User: What surface does this antibody Fv cover on its target, the DSP-PTPase phosphatase fused to NAD+ kinase domain-containing protein from Pseudomonadota?

The target sequence, possibly a single domain, is: MSTSLSTYLCTAFLGLSTALCTSLSTHAYAQNTQNAQNIDAPNVVPITAQLTTSGQPTAKALESLSAQGYEAVIYLAPPHVSDAVREENIIVGRQNMLFVNIPIVFNKPAVSDYETFAAILQGLGNKKVLVHCQVNMRASTMVFLYRVVVGKEDPSIAYESVSKVWTPSGPWKQLMLDVLQKHKISFEPY

The starting design is: VH: QVQLVQSGAEVKKPGASVKVSCKASGYTFTDYAIHWVRQAPGQGLEWMGYINPEFGETSYHQNFKDRVTMTRDTSISTAYMELSRLRSDDTAVYYCARSDFFFSLPDHFDIWGQGTTVTVSS VL: DIVMSQSPSSLSASVGDRVTITCKSSQSLLEEKLGLTALAWYQQKPGKSPKLLIYWAKRLHSGVPDRFSGSGSGTDFTLTISSLQPEDFATYYCQQTYSGVTFGQGTKLEIK

Computed backbone of the complex, before any changes:
Amino acid sequence: MSTSLSTYLCTAFLGLSTALCTSLSTHAYAQNTQNAQNIDAPNVVPITAQLTTSGQPTAKALESLSAQGYEAVIYLAPPHVSDAVREENIIVGRQNMLFVNIPIVFNKPAVSDYETFAAILQGLGNKKVLVHCQVNMRASTMVFLYRVVVGKEDPSIAYESVSKVWTPSGPWKQLMLDVLQKHKISFEPY
Amino acid sequence: QVQLVQSGAEVKKPGASVKVSCKASGYTFTDYAIHWVRQAPGQGLEWMGYINPEFGETSYHQNFKDRVTMTRDTSISTAYMELSRLRSDDTAVYYCARSDFFFSLPDHFDIWGQGTTVTVSS
Amino acid sequence: DIVMSQSPSSLSASVGDRVTITCKSSQSLLEEKLGLTALAWYQQKPGKSPKLLIYWAKRLHSGVPDRFSGSGSGTDFTLTISSLQPEDFATYYCQQTYSGVTFGQGTKLEIK
């Protein structure tokens, strides 16, 4: 009764919030689920309902994150890279979301970058978070390390979200080995 | 704020060499490739090669490999392109441009220098 | 070298028109491991350096108006200007970076 009546009233007045909010809330929930898997960005990988990794979203994709239920963005590339959205922090912040930039130079990742990332992500609790960089190389690797080290997940299962994106090499493979060894986790990235 | 600023115009005689500079600012110079592209009057764009400023590693297009040398000075965030044994058909505007690296390959050129006109005439 | 062929070599159009420029590569530009296409579009006005418009075939560079769009895959690519503006008078170049770097020969767009 209230849902149907509220829907009719919103249609008649266009801005009637009770009926429109009920209909929009149901529609927004369905859209949020679909849009979380359809973020316009390179190499989007859903991890959980609360955690997604990707490359750089377009400015338009960033503008819709709050409507999809996102509460935070963690950006792992330096802000002057060629595909950066110049006003990303403003776009995200105006949606009442948290924005954090951990500027990791691609060829110079450090264990301290992982430790900073892990502390921030852990502090976000159950918030819905997008972790992104340029093409998801940095993001997929850092989230894998977090899931295994903090989340205690099986590395061989968690690693599938990395292998969908790339095969870590050079300093990124070394970073993974260093972090895993520090936490006494046996796994050889492939 | 990110920019590449090139040295001024040059007039050279056939057989001489020219060295064009490209100074980077507003970003970490060693994190991006620097490419060199030339454009003869009324013609399209011709890629000459690139340098990885961190390691000094270069890759030259085969049309230029015998005459071009690309170098850099990381202490002043400056790349250089030297073209030797100049001919009249080397008259062109020479651009520097930066790109990201993906899998050790350069990608699109998001920032370009203003260009340096090199005129080769007897 | 990967050959990049643009069409047409020149065209004239009016303000408000929809304009398309095509580019064909002699081989696929798809980097399958990343799902990215190594194709970019540039605008060059007389006396100026080129300016990046589109990268990875379809992605709009920051600060470029959304009347510009890129499409295509594999070997066939299109730059579209949905509603031509007076400031769009320029020469347009496609570029591949899959193997070395090659530019198309350019398309000169004149606005009447």

Model: It covers mostly loops: D40 to N43, H80 to D83, V105 to K108, and Q134 and V135, along with helical M137 and the stretch from S163 to T167. All structures and binding effects here are inferred by computation, not observed.

Binder residues carry H: for the heavy chain or L: for the light chain, and target residues have no prefix. Numbering is sequential along each chain.

User: What does the first step, H:F103->T in CDR-H3, do?

Model: Predicted affinity increases greatly. The phenylalanine lies against M137 and W166, whereas threonine only grazes M137. Meanwhile H:F102 gains contact with F106, and H:D100 is no longer close to the like-charged D83. A small polar residue may let the loop settle better. This variant becomes the working design.

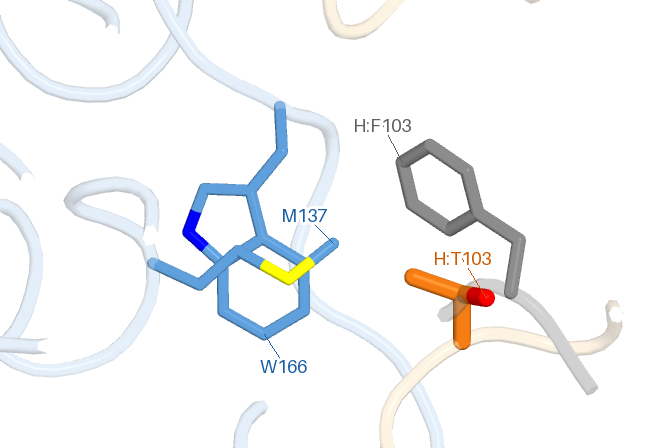
H:F103->T is shown near M137 and W166, with the old side chain gray, the new one orange and target residues blue. The close-ups each come from a single predicted structure, whose polar contacts are dashed; some don't hold up in repeat predictions, and the text doesn't count them.

User: What about L:R59->Y in CDR-L2?

Model: It is inferior by the score and is dropped. Tyrosine preserves the contact with P42 but gives up arginine's salt bridge to D40, which suggests that the charge matters.

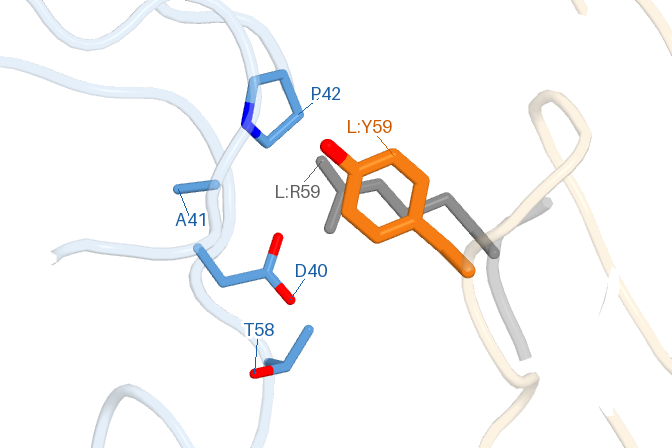
L:R59->Y is shown with D40, A41, P42 and T58.

User: And L:L34->Q in CDR-L1?

Model: Predicted affinity decreases, so leucine stays. It rests against M137 and hydrogen bonds to N43 through its backbone, while glutamine merely brushes both. Contact with V135 also passes from H:F102 to H:L105. A polar amide is probably a poorer partner for methionine.

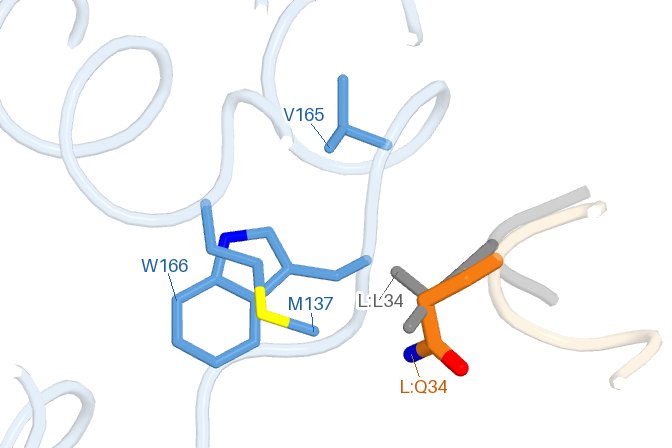
L:L34->Q appears beside M137, V165 and W166.

User: How does H:F102->D in CDR-H3 fare?

Model: It is computed to be strongly unfavorable and is not kept. The ring contacts F106, Q134 and V135. The aspartate variant cannot be placed reliably, so its contacts are unknown, but a charge plausibly suits this largely nonpolar patch poorly.

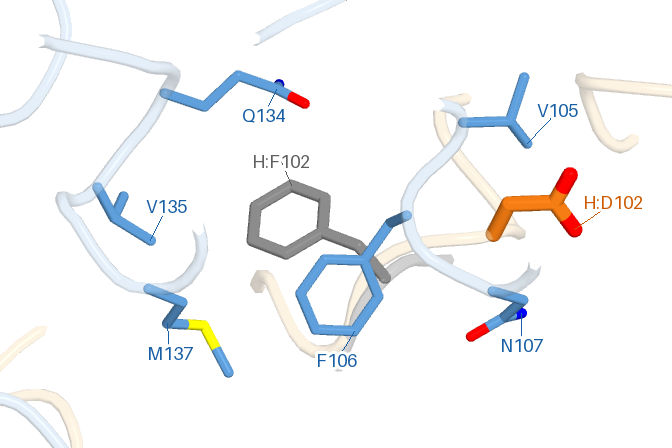
H:F102->D is shown among target residues including F106, Q134 and V135.

User: What happens with H:T103->V?

Model: Predicted affinity decreases sharply, and threonine remains. Valine makes fuller contact with M137, but H:F102 loses F106. Valine is about threonine's size, with a methyl replacing the hydroxyl, so polarity may be what counts. Both nonpolar residues seen here engage M137 more and fare much worse.

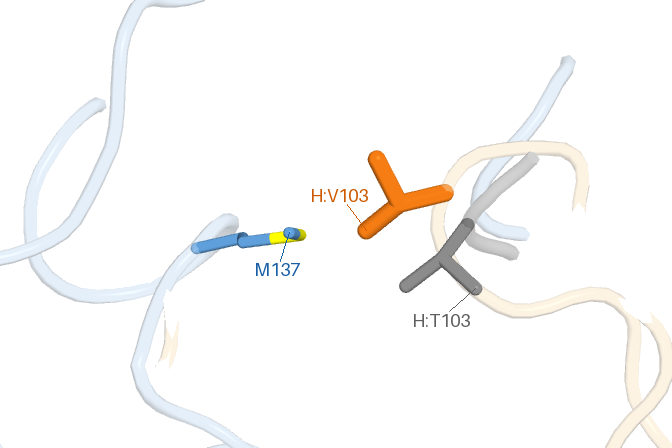
H:T103->V is shown next to M137.

User: What about the pair L:K33->H/L:Y55->K?

Model: The pair is inferior by the score, and neither edit is kept. In CDR-L1, histidine retains lysine's contact with W166 and adds hydrogen bonds to T167. In the framework, L:K55 replaces tyrosine's contact with D83 with a salt bridge and bonds to the S82 backbone. However, H:D100 again sits near D83. The mostly attractive new contacts do not explain the result, and neither edit can be blamed alone.

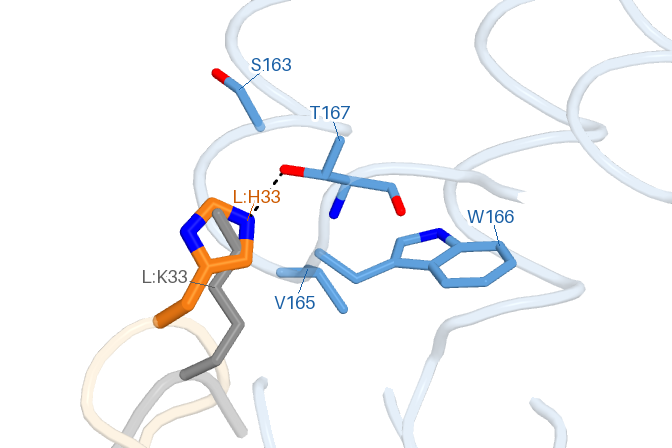
L:K33->H is shown with S163, V165, W166 and T167.

User: And L:Y55->E by itself?

Model: It is far inferior by the score, so tyrosine stays. Its ring lies against D83, and a glutamate there would probably repel that aspartate. No dependable model of the variant complex is available to confirm this.

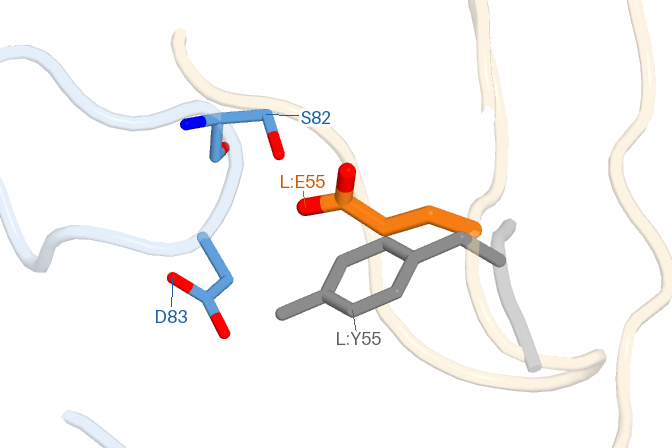
L:Y55->E appears near S82 and D83.

User: What does H:H108->W do in CDR-H3?

Model: Predicted affinity is essentially unchanged. Tryptophan hydrogen bonds to S82 as histidine does, and also leans on S82 and D83. There seems to be room for a larger ring but no reward for it, and the working design keeps histidine.

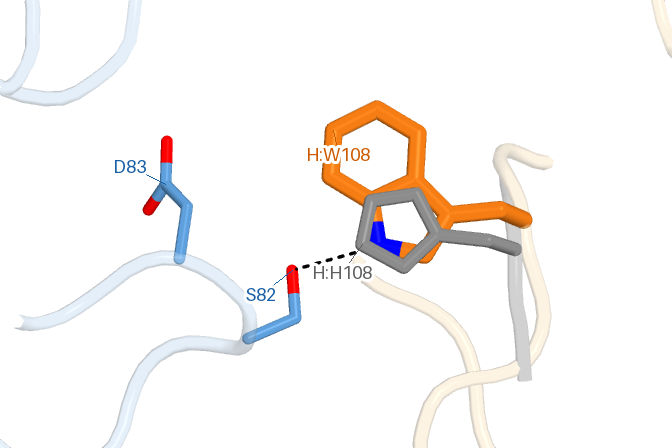
H:H108->W is shown beside S82 and D83.

User: How about H:F101->L in the same loop?

Model: It is computed to be favorable and joins the working design. Phenylalanine only skims N107, and leucine is similarly loose against F106 and N107. Elsewhere, H:Y32 gains a hydrogen bond to the V81 backbone, although H:D100 comes near D83. The benefit may be indirect, since leucine's own contacts explain little.

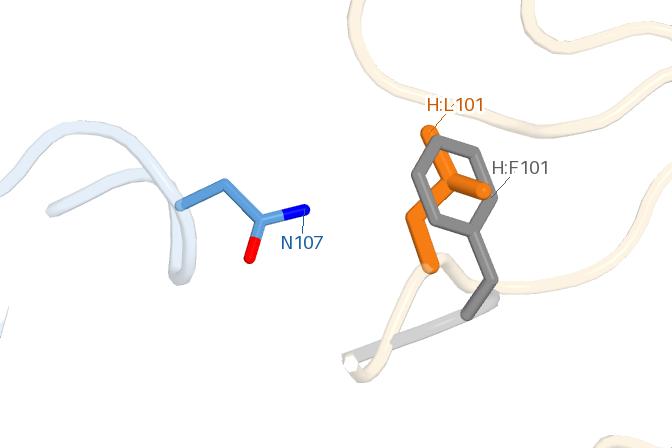
H:F101->L is shown with N107.

User: What comes of H:E54->D/H:F102->V?

Model: Predicted affinity increases, and both edits are carried forward. In CDR-H2, the shorter aspartate preserves the salt bridge to K108. Valine keeps phenylalanine's contact with F106 but not Q134. H:D100 and H:H108 now fit against S82, and H:D100 is clear of D83. Smaller side chains may seat the binder more closely, though the credit cannot be divided between them.

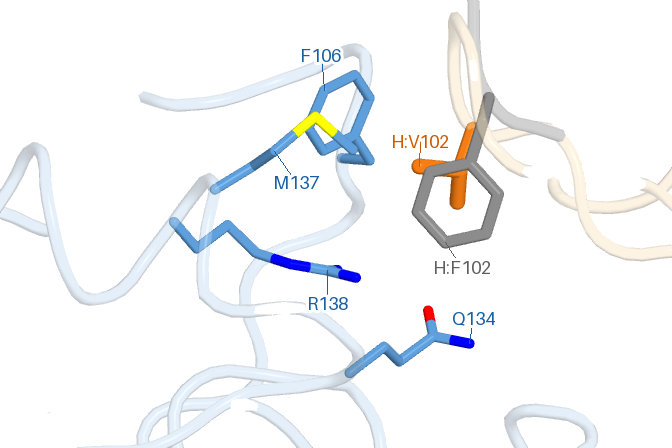
H:F102->V is shown with F106, Q134, M137 and R138.

User: And H:V102->I/L:A38->R?

Model: This step is computed to be strongly unfavorable and is discarded. Isoleucine reaches Q134 and V135 as well as F106, while neither residue at position 38 of CDR-L1 holds a target contact. H:D100 loses its close fit against S82, H:L101 its backbone hydrogen bond to N107, and H:L105 its contact with V135. Added bulk or charge may displace CDR-H3, but either edit could be responsible.

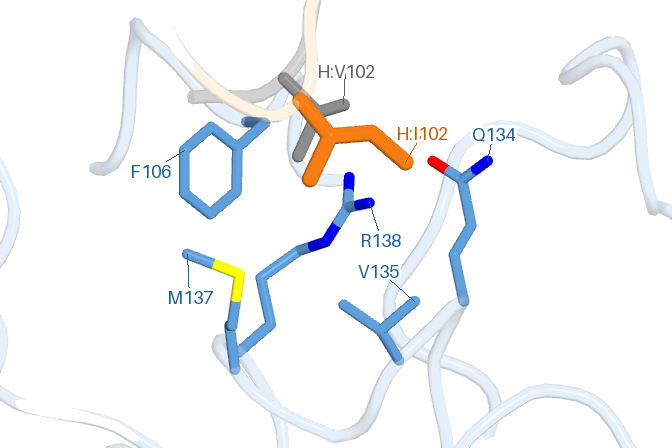
H:V102->I appears among F106, Q134, V135, M137 and R138.

User: What does L:R59->T do?

Model: Predicted affinity decreases greatly, so arginine is retained. It pairs with D40 and lies along A41 and P42, whereas the short, neutral threonine makes no lasting contact. H:D100 and H:H108 also fit less closely against S82, suggesting that the effect spreads to the heavy chain.

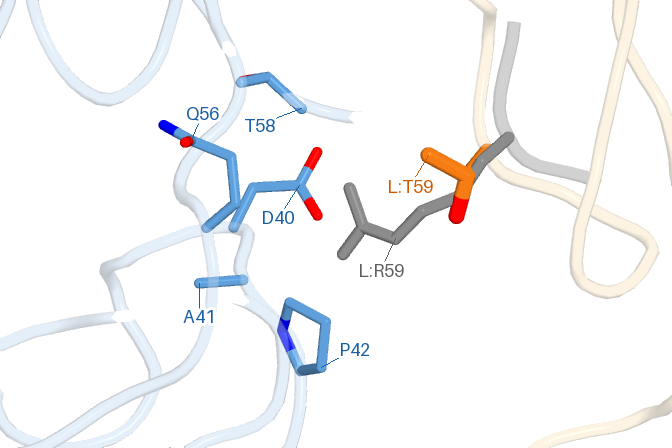
L:R59->T is shown with D40, A41, P42, Q56 and T58.

User: What about H:R98->N, at the base of CDR-H3?

Model: It is inferior by the score and is set aside. Arginine hydrogen bonds to the backbone of target H80, which asparagine is probably too short to reach. New contacts from H:D100 to V81 and from L:H61 to the S82 backbone apparently do not compensate, and H:D100 ends up near D83.

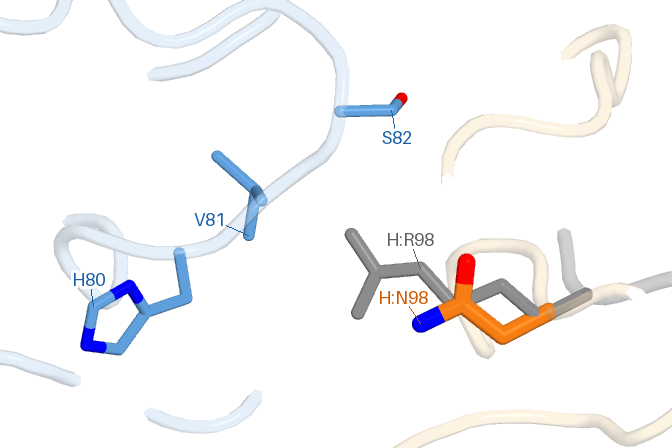
H:R98->N is shown near target H80, V81 and S82.

User: How does L:R59->V compare with the working design?

Model: It is far inferior by the score and is not adopted. The variant has no trustworthy modelled placement, but valine cannot replace the salt bridge to D40. Together with tyrosine and threonine, it suggests that this position needs both positive charge and enough length to reach P42.

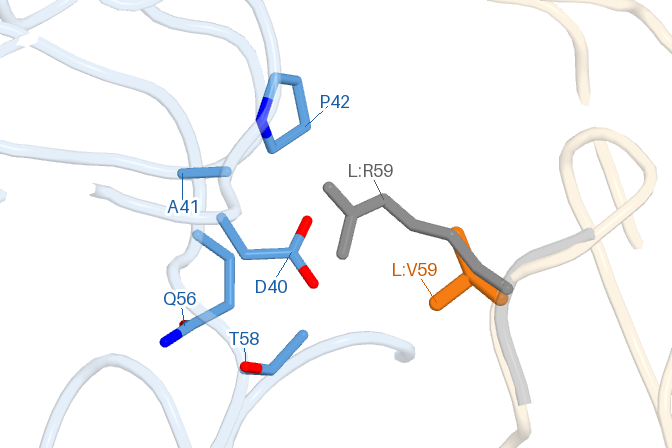
L:R59->V appears with D40, A41, P42, Q56 and T58.

User: And H:D100->H in CDR-H3?

Model: It is computed to be highly unfavorable, and aspartate stays. H:D100 hydrogen bonds to Q134 and to both the side chain and backbone of S82. How the histidine variant would sit is uncertain. The ring probably disrupts that compact network, outweighing any relief from repulsion by D83.

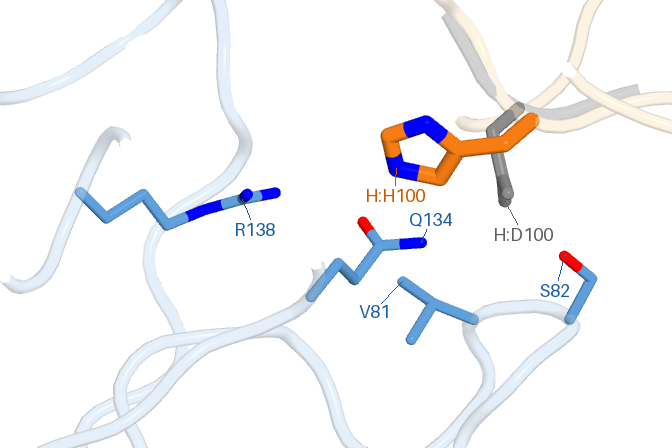
H:D100->H is shown with V81, S82, Q134 and R138.

User: What happens with H:L105->D, further along that loop?

Model: Predicted affinity decreases steeply, so the edit is dropped. Leucine covers V135, while aspartate finds no stable partner on the target, and H:V102 loses F106 too. Trading a nonpolar contact for a charge seems to loosen this part of the loop.

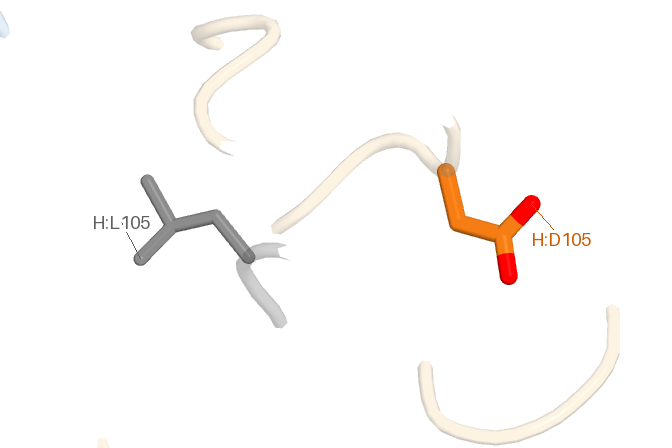
H:L105->D is shown with the old binder overlaid on the new pose and no target residue close enough to draw.

User: What does H:Y32->W do in CDR-H1?

Model: It is far inferior by the score, and tyrosine remains. Tyrosine rests on V81 and hydrogen bonds to the backbone of target H80 and V81, whereas tryptophan simply lies against H80. H:D31 also loses V105 and its salt bridge to K108, and H:R98 loses its bond to H80. The larger ring, lacking the hydroxyl, probably shifts its neighbors out of place.

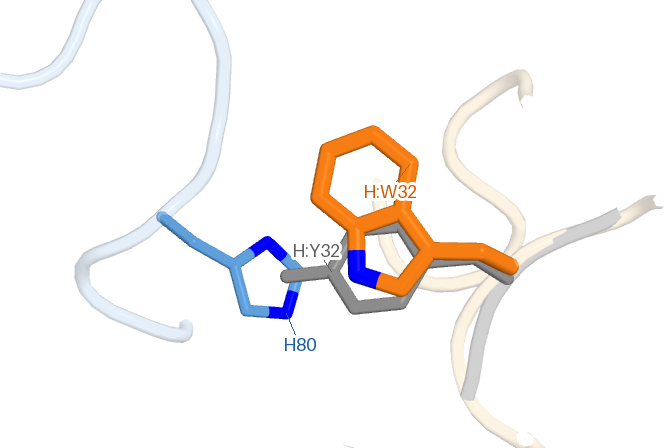
H:Y32->W is shown near target H80, with the old binder overlaid on the new pose.

User: Which design ranks highest overall?

Model: It is the working design carrying H:E54->D/H:F101->L/H:F102->V/H:F103->T. It is far superior to the start by the score, and its interface is predicted with confidence.

Its sequence is: VH: QVQLVQSGAEVKKPGASVKVSCKASGYTFTDYAIHWVRQAPGQGLEWMGYINPDFGETSYHQNFKDRVTMTRDTSISTAYMELSRLRSDDTAVYYCARSDLVTSLPDHFDIWGQGTTVTVSS VL: DIVMSQSPSSLSASVGDRVTITCKSSQSLLEEKLGLTALAWYQQKPGKSPKLLIYWAKRLHSGVPDRFSGSGSGTDFTLTISSLQPEDFATYYCQQTYSGVTFGQGTKLEIK

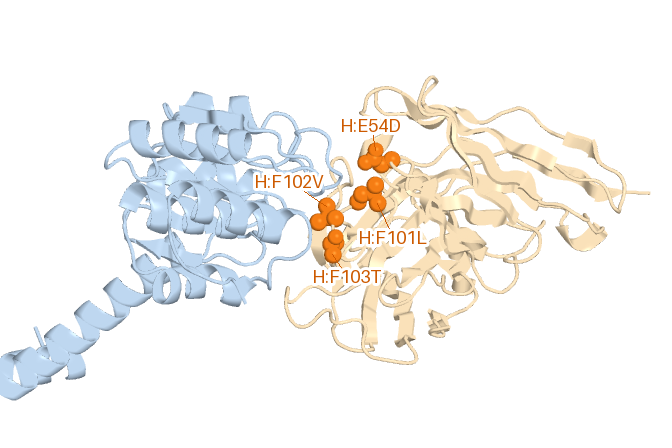
The whole final complex is shown with the target pale blue, the binder pale orange and side chains that differ from the start as orange spheres.

User: So what does this target want from a binder?

Model: The predictions favor hydrogen bonds to the target loop from H80 to S82, supplied by tyrosine at H:32, a long arginine at H:98 and a compact aspartate at H:100. Histidine or tryptophan serves at H:108. They also favor complementary charges, with L:R59 facing D40 and the acidic H:D31 and H:D54 facing K108.

Over the nonpolar patch, the best model places H:V102 on F106, H:L105, L:L36 and L:W56 on V135, and L:L34 on M137. Modest side chains suit the middle of CDR-H3: leucine at H:101, a polar threonine at H:103, and valine at H:102, which is supported only together with H:D54.

The predictions argue against acids at H:102, H:105 or L:55, phenylalanine or valine at H:103, tryptophan at H:32, and loss of the arginine at L:59. Extra contacts alone do not reliably raise predicted affinity, especially when neighboring residues lose theirs.